Editing a minibinder against ClpS

The target is ClpS from Nitrosomonas eutropha, an adapter protein that delivers substrates to the ATP-dependent Clp protease. The binder is a helical miniprotein of 83 residues.

Target sequence: MAANNRNPESVIEKGKTRLTPPPLYKVILINDDFTPMDFVVKVLRHFFFMDEEMATRIMLKIHTEGAGICGTYPGDIAATKVQQVNEFSKQNQHPLMCVMEKE

Starting binder: DKVSKEELKEKKKMLKVIFELIKVAVDLYMEKGSDDLKEIAIKMIAIKQELKRNINSMSLEEFEKAFEEVKELYEEAIEVAKQ

Co-folded model of the target and the binder:
């Protein structure tokens, strides 16, 4: 009865040990000159939960600096954000690219 | 097909100036927070996007007209920032 309660959780080690804190990643939008500005604002509001004023400020920075940081997350969360944004951009026929970079 | 290398070079030179003017306008908006400055910066970027999208099809004359519009928007941003 108790023998089947043994689970494999004792063997769930992935990557680095808990001796160091997990790294954080910046999630970044890359400027292109073809994606409409309102679409970039929509992405920032929907996936990064910015209000309209903040989303507009980041969108403008993307245009002047070539890229803009949308948020900082643990690696798995950052990767999910990148995938969601890139899939949404492709579905809407825009070349907008989202990437992640270790902080 | 009729766009010369010299014409394309001139268009690209204008785009570099437009980008510098946009950077100033966006910086002014970031500093002042004015809705007028926000609208001006957005208009300038919209013009830049249209010019890049059509660099091979737009006449040099049309390109120069758009460049003058951006310069007028820049001067407007400067005036708004003084208020």
């Amino acid at each position: 009865m108790a023998a089947n309660n043994r689970n494999p959780e004792s063997v769930i080690e992935k990557g680095k040990t808990r001796l160091t804190p997990p790294p954080l990643y910046k999630v970044i939008l890359i400027n292109d000159d073809f994606t409409p500005m309102d679409f970039v604002v929509k992405v920032l509001r929907h996936f990064f939960f910015m209000d309209e004023e903040m989303a507009t400020r980041i969108m403008l920075k993307i245009h002047t600096e070539g890229a803009g940081i949308c948020g900082t997350y643990p690696g798995d969360i950052a990767a999910t954000k990148v995938q969601q944004v890139n899939e949404f951009s492709k579905q809407n026929q825009h070349p907008l690219m989202c990437v992640m970079e270790k902080e | 097909d009729k766009v010369s290398k010299e014409e394309l070079k001139e268009k690209k030179k204008m785009l570099k100036v437009i980008f510098e003017l946009i950077k100033v306008a966006v910086d002014l908006y970031m500093e002042k927070g004015s809705d007028d400055l926000k609208e001006i910066a957005i208009k300038m970027i919209a013009i830049k996007q249209e010019l890049k999208r059509n660099i091979n099809s737009m006449s040099l004359e049309e390109f120069e007209k758009a460049f003058e519009e951006v310069k007028e928007l820049y001067e407007e941003a400067i005036e708004v920032a003084k208020q």

The site on ClpS has two parts. A loop carries N31, D33, F34, T35 and P36, offering a negative charge, an aromatic ring and backbone groups that can form hydrogen bonds. Beside it, a helical surface presents the hydrophobic M37 and L60, the polar T56, H63 and T64, and the charged E53 and R57. In the starting design, the binder's first helix lies over target L60 and T64, while its second runs past target M37 and H63 to the loop.

Every structure and binding effect described here is computed, and however reasonable it looks, none has been measured. Each step applies one or more edits to the incumbent, the best design so far, and is judged against it. Edits always refer to binder residues.

Step 1. I42F is predicted to be deleterious, and the starting design remains the incumbent. The isoleucine, in the second helix, rests against target M37. Phenylalanine keeps that contact and extends to target T56, M59 and L60, but on the first helix, binder Y29 loses target R57 and binder M30 loses target K61. One reading is that, in this design, the larger ring gains its reach at the expense of the neighboring helix's fit.

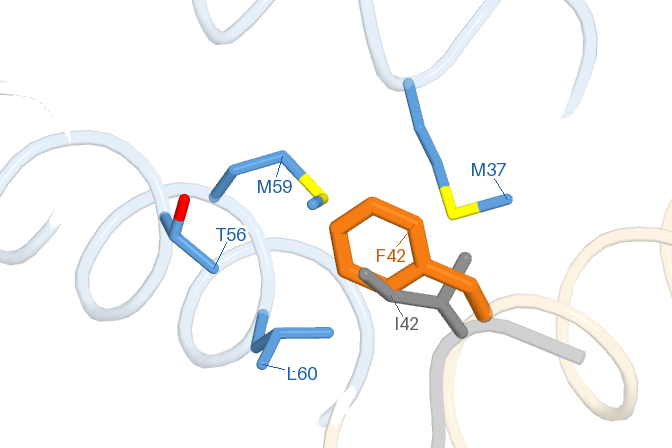
I42F beside target M37, T56, M59 and L60, with the old side chain in gray, the new one in orange and the target's residues in blue. These views use one predicted model apiece and draw its polar contacts as dashes; only those that persist from model to model count as bonds in the text.

Step 2. With F19K+Q49H, predicted affinity falls, so neither edit is kept. Binder F19, in the first helix, leans on target T64, whereas lysine finds no lasting partner. In the second helix, histidine stays against target D33 and H63 but trades the glutamine's hydrogen bond to the target T35 backbone for one to H63. Binder M30 also parts from target K61, and binder R53 from target F34. Either edit could be responsible.

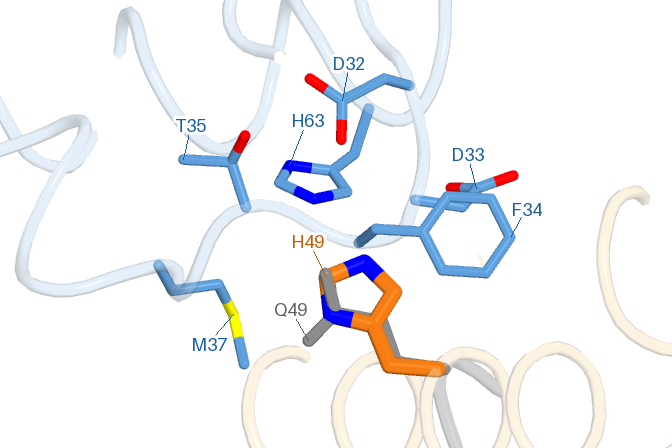
Q49H with target D32, D33, F34, T35, M37 and H63.

Step 3. Y29L+I42G is expected to reduce affinity sharply and is dropped. In the incumbent, binder Y29 hydrogen-bonds to target E53 and lies against R57 and L60, while binder I42 covers target M37. The edited binder cannot be placed reliably, so its contacts are unknown. Leucine lacks the tyrosine's hydroxyl, and glycine both removes a hydrophobic side chain and tends to destabilize a helix, any of which might contribute.

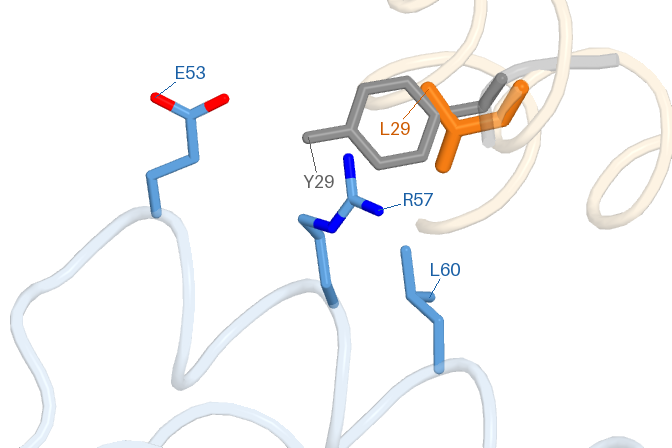
Y29L with target E53, R57 and L60.

Step 4. M30F+R53Q makes predicted binding stronger, and this design becomes the incumbent. The methionine touches target R57 and K61; phenylalanine instead sits against R57 and L60, with a backbone hydrogen bond to R57. At position 53, in the second helix, glutamine preserves the arginine's contact with target F34, and also meets D33 and hydrogen-bonds to its backbone. Binder K48 loses its salt bridge to target D33, and binder Q49 its contact with that residue. An aromatic ring on a leucine and an amide on a loop backbone are both sensible pairings, but their contributions cannot be separated.

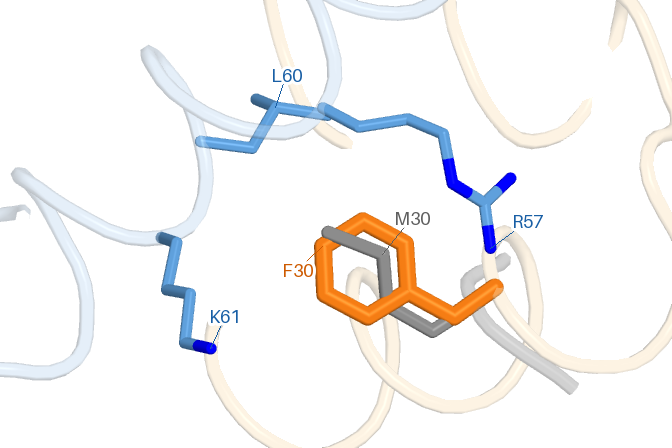
M30F with target R57, L60 and K61.

Step 5. Under F30R+I42G, predicted affinity falls steeply, and the incumbent stands. The edits remove the ring that meets target R57 and L60 and the side chain that meets target M37, and no trustworthy bound arrangement emerges. Arginine would bring a positive charge close to target R57, which may be unfavorable. The glycine is shared with step 3, which casts suspicion on it, although neither step tests it alone.

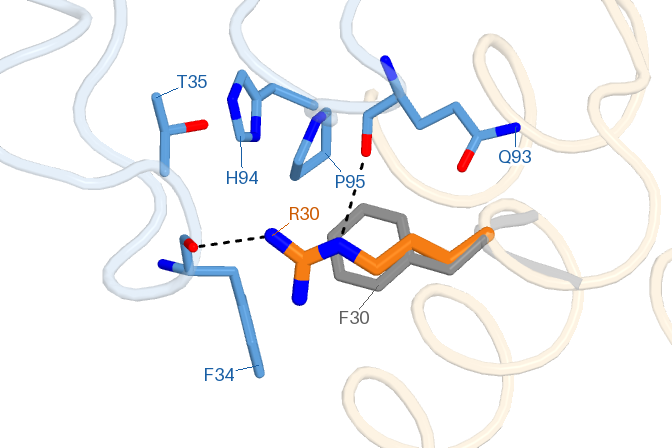
F30R, with the old binder superimposed on the new pose and target F34, T35, Q93, H94 and P95 drawn.

Step 6. Q49K+Q53R gives weaker predicted binding and is set aside. Binder Q49 hydrogen-bonds to the target T35 backbone and touches H63. Lysine bonds to the backbone of target D32 and T35 as well as to H63, and lies against D33. Arginine at 53 makes the same contacts with target D33 and F34 as the glutamine does. The contacts alone do not explain the loss; perhaps the new bonds fail to repay the cost of drawing a charged group out of water.

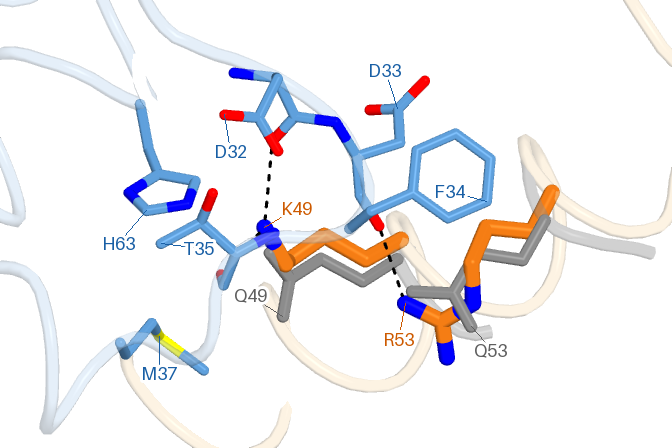
Q49K and Q53R with target D32, D33, F34, T35, M37 and H63.

Step 7. The pair F19S+I45K is predicted to be strongly deleterious and is not carried forward. Binder F19 normally meets target T64, and binder I45, in the second helix, nestles against target M37 and H63. The new complex is too uncertain to read contacts from. Putting a charge where isoleucine covers a methionine is a plausible cause, though the serine may contribute too.

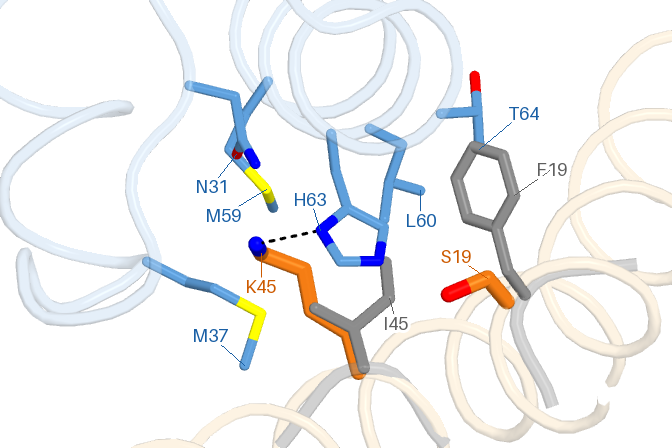
I45K and F19S with target N31, M37, M59, L60, H63 and T64.

Step 8. Q49R+Q53R is expected to reduce affinity, so both glutamines stay. Arginine at 49 retains the bond to the target T35 backbone and the contact with H63, while reaching D33 and bonding to its backbone. Arginine at 53 keeps its own bond to that backbone and still touches target F34, but no longer lies against D33. As in step 6, adding positive charge near an acidic loop looks attractive on paper, yet the prediction does not reward it.

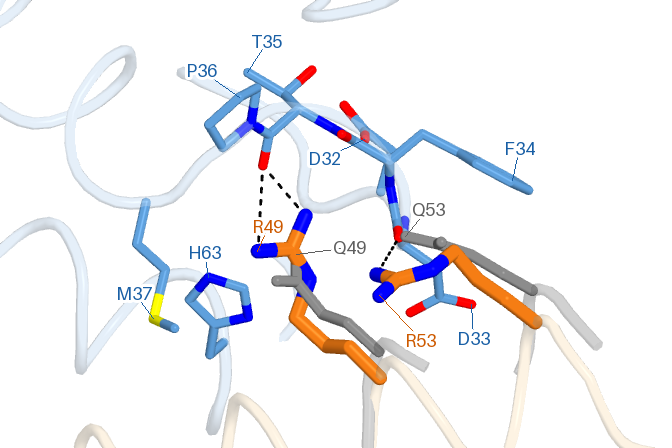
Q49R and Q53R with the target stretch from D32 to M37, and H63.

Step 9. With D1N+Q49M, predicted affinity rises, and both edits enter the incumbent. Position 1, at the binder's N-terminus, has no persistent contact with the target before or after. Methionine at 49 gives up the hydrogen bond to the target T35 backbone and settles among D33, M37 and H63, while binder K48 regains its salt bridge to target D33. Location makes Q49M the likelier contributor, though it is not tested alone. The inference is that this spot suits a flexible nonpolar side chain better than a hydrogen-bonding one.

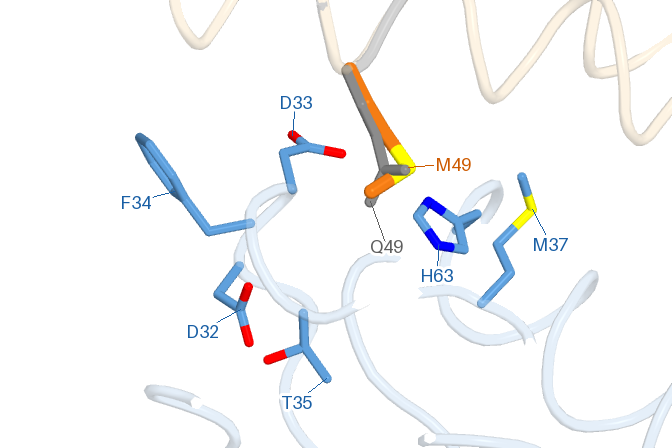
Q49M with target D32, D33, F34, T35, M37 and H63.

Step 10. F19L is predicted to be slightly beneficial and joins the incumbent. Where phenylalanine rests on target T64, the smaller leucine only grazes H63 and T64. Elsewhere, binder K48 gains a hydrogen bond to target H63, and binder F30 loses its backbone bond to target R57. The small gain may come from a subtle shift in how the binder sits, since the leucine itself does little at the interface.

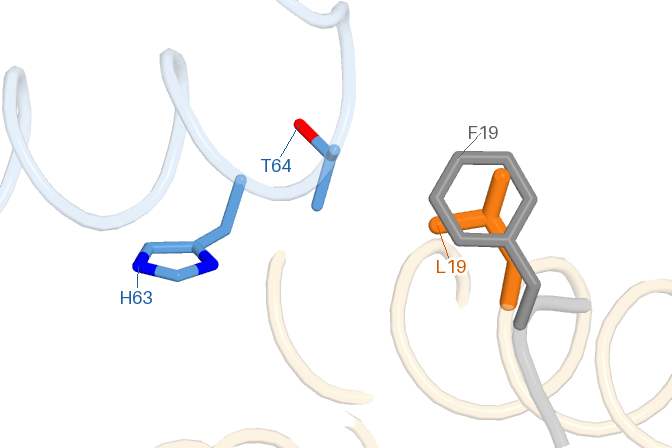
F19L with target H63 and T64.

Step 11. After I45M, predicted binding is weaker, and the isoleucine is retained. Both side chains contact target M37 and H63, so the differences appear around them. Binder K48 loses its hydrogen bonds to target H63, and binder F30 leaves target L60. In exchange, binder Y29 touches target R57, F30 recovers its backbone bond to that arginine, and binder K38 forms a salt bridge with target E53. The compact, branched isoleucine may seat the helix in a way that the more flexible methionine does not.

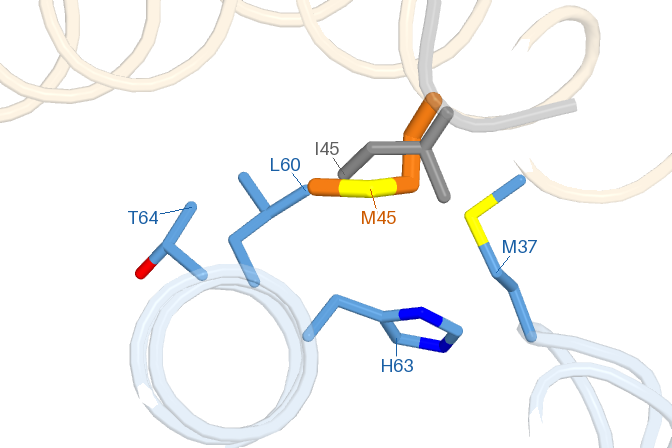
I45M with target M37, L60, H63 and T64.

Step 12. K52A+S57T is predicted to be neutral, leaving the incumbent in place. Alanine at 52, in the second helix, still touches target D33 but cannot form the lysine's salt bridge with it. Binder position 57 is in a loop and has no regular target partner as either serine or threonine. Binder K48 also loses its bonds to target H63, while binder Y29 picks up target R57. The K52 salt bridge appears dispensable, as ion pairs exposed to water often are.

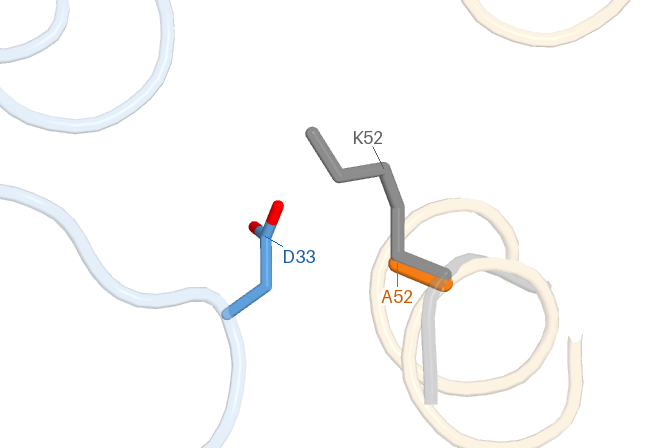
K52A with target D33.

Step 13. For V26H+I42W, predicted binding is much weaker, and the pair is discarded. Histidine at 26, in the first helix, meets target L60 and T64 just as valine does. Tryptophan at 42 spreads beyond target M37 to D38, V41, T56 and M59. Binder Y29 gains target R57 and binder I45 gains target L60, but binder F30 loses its hold on both. The bulky indole may pry that part of the first helix away, or the polar histidine may be a poor partner for a leucine, or both.

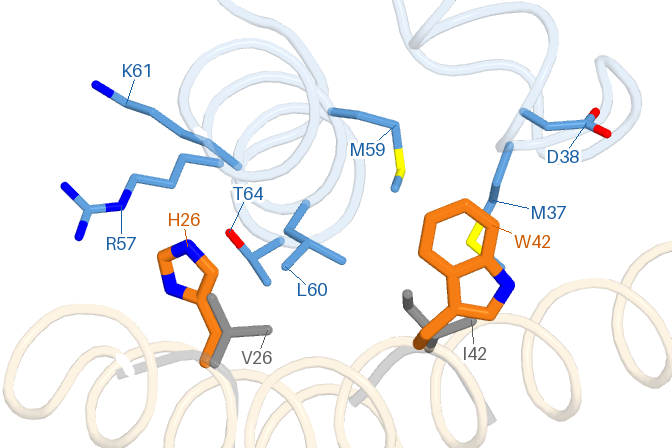
I42W and V26H with target M37, D38, R57, M59, L60, K61 and T64.

Step 14. K23H leaves predicted affinity about the same, so the lysine stays. Either side chain reaches from the first helix to target T64. Binder Y29 gains contact with target R57 and binder K38 pairs with target E53, while binder K48 loses its bond to the target H63 backbone. The contact at position 23 does not seem to depend on a full positive charge.

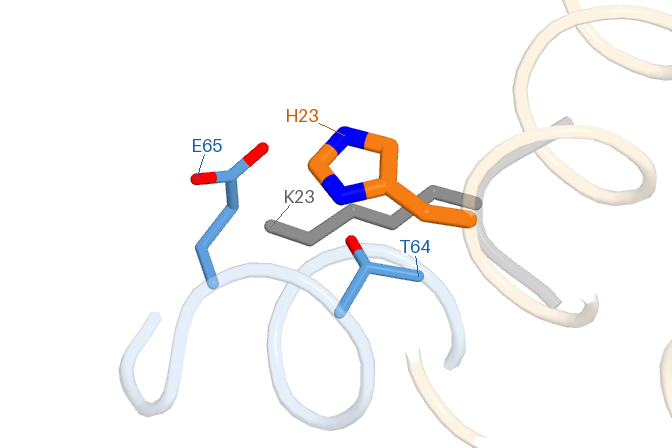
K23H with target T64 and E65.

Step 15. I42F+S57T is expected to have little effect on affinity and is not adopted. As in step 1, phenylalanine adds target T56, M59 and L60 to the isoleucine's contact with M37; the loop threonine again finds no stable partner. This time binder M49 loses target M37, and binder K52 loses its salt bridge to target D33. The ring is tolerated better here than in the starting design, perhaps because of the other sequence changes, but in neither setting does its wider reach bring a gain.

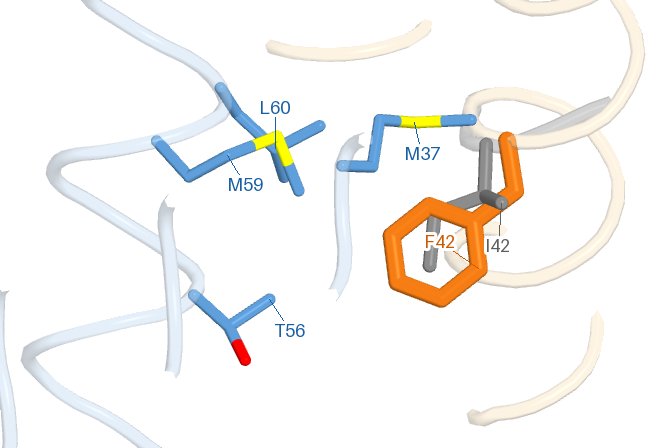
I42F with target M37, T56, M59 and L60.

Step 16. With Y29W, predicted affinity falls, and the tyrosine remains. In the incumbent, binder Y29 rests on target L60. Tryptophan covers target E53, T56 and R57 as well, but its neighbor, binder F30, loses L60. The larger ring may crowd an arrangement in which the adjacent aromatic residues share the same leucine.

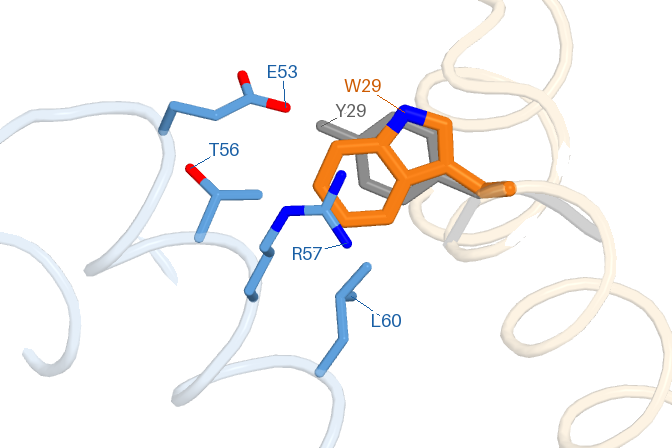
Y29W with target E53, T56, R57 and L60.

Step 17. A46L is predicted to be neutral, and the incumbent is unchanged. The alanine, in the second helix, only brushes target M37, whereas leucine makes full contact without altering the rest of the interface. Binder I42, I45 and M49 already surround that methionine, so there may be little to gain from covering it further.

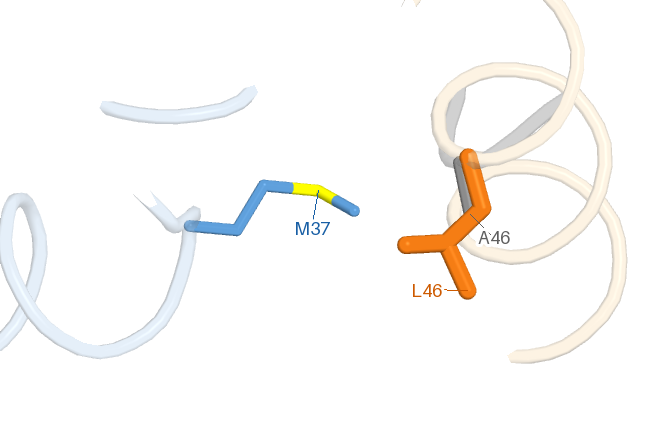
A46L with target M37.

Step 18. K23H+M49R is expected to reduce affinity greatly, and neither edit is kept. Histidine at 23 makes only glancing contact with target T64, which the lysine rests against. Arginine at 49 leaves target M37, hydrogen-bonds to the backbone of D32, D33 and T35, and lies against D33, F34 and H63. Binder K48 loses its salt bridge to target D33 and its bonds to H63, although binder F30 regains its backbone bond to target R57. Since K23H alone is neutral in step 14, M49R is the probable cause. It may both sacrifice nonpolar packing and repel the adjacent lysine.

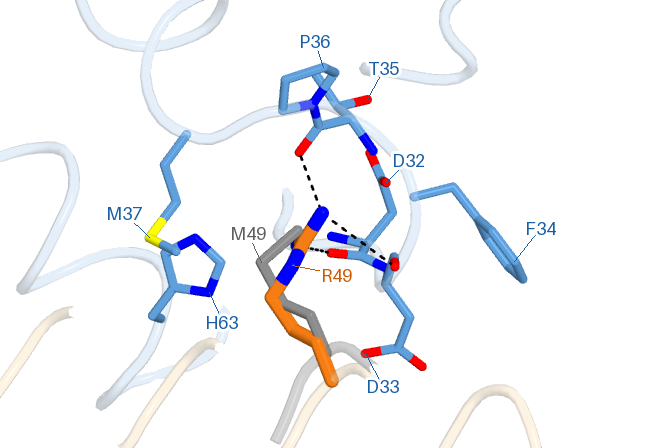
M49R with the target stretch from D32 to M37, and H63.

The best design overall is the incumbent from step 10, which carries D1N+F19L+M30F+Q49M+R53Q. Its predicted binding is much stronger than that of the start, and its interface is modelled with confidence.

Final binder: NKVSKEELKEKKKMLKVILELIKVAVDLYFEKGSDDLKEIAIKMIAIKMELKQNINSMSLEEFEKAFEEVKELYEEAIEVAKQ

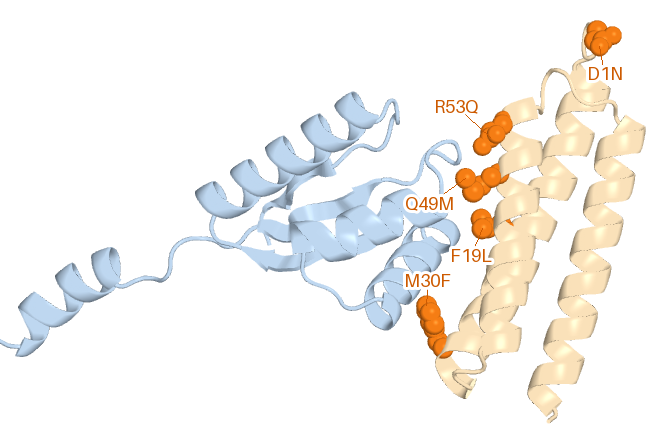
The whole final complex, with the target in pale blue, the binder in pale orange and the side chains that differ from the start as orange spheres.

Against this target, the predictions favor a closely fitted nonpolar center with polar residues around it. On the binder's first helix, V26, Y29 and F30 gather around target L60, with V26 also reaching target T64 and F30 reaching target R57. The favored set is a small hydrophobic residue at 26, tyrosine over tryptophan at 29, and phenylalanine at 30, though the evidence at 26 and 30 comes from paired edits. On the second helix, I42, I45 and M49 enclose target M37, and the latter two also meet target H63. Nothing tried improves on isoleucine at 42 or 45, and designs with methionine at 49 fare best.

At the target loop, the favored design pairs binder K48 with target D33 and H63, and places the neutral amide of binder Q53 against the D33 backbone and F34. There is more freedom at binder positions 23, 46, 52 and 57, and a slight preference for leucine over phenylalanine at 19. The predictions argue against positive charge at 49 and, less directly, against lysine at 45, arginine at 30, histidine at 26, and glycine or tryptophan at 42. They also caution against adding bulk or hydrogen bonds for their own sake, because on this surface a side chain that reaches further often costs its neighbors their contacts.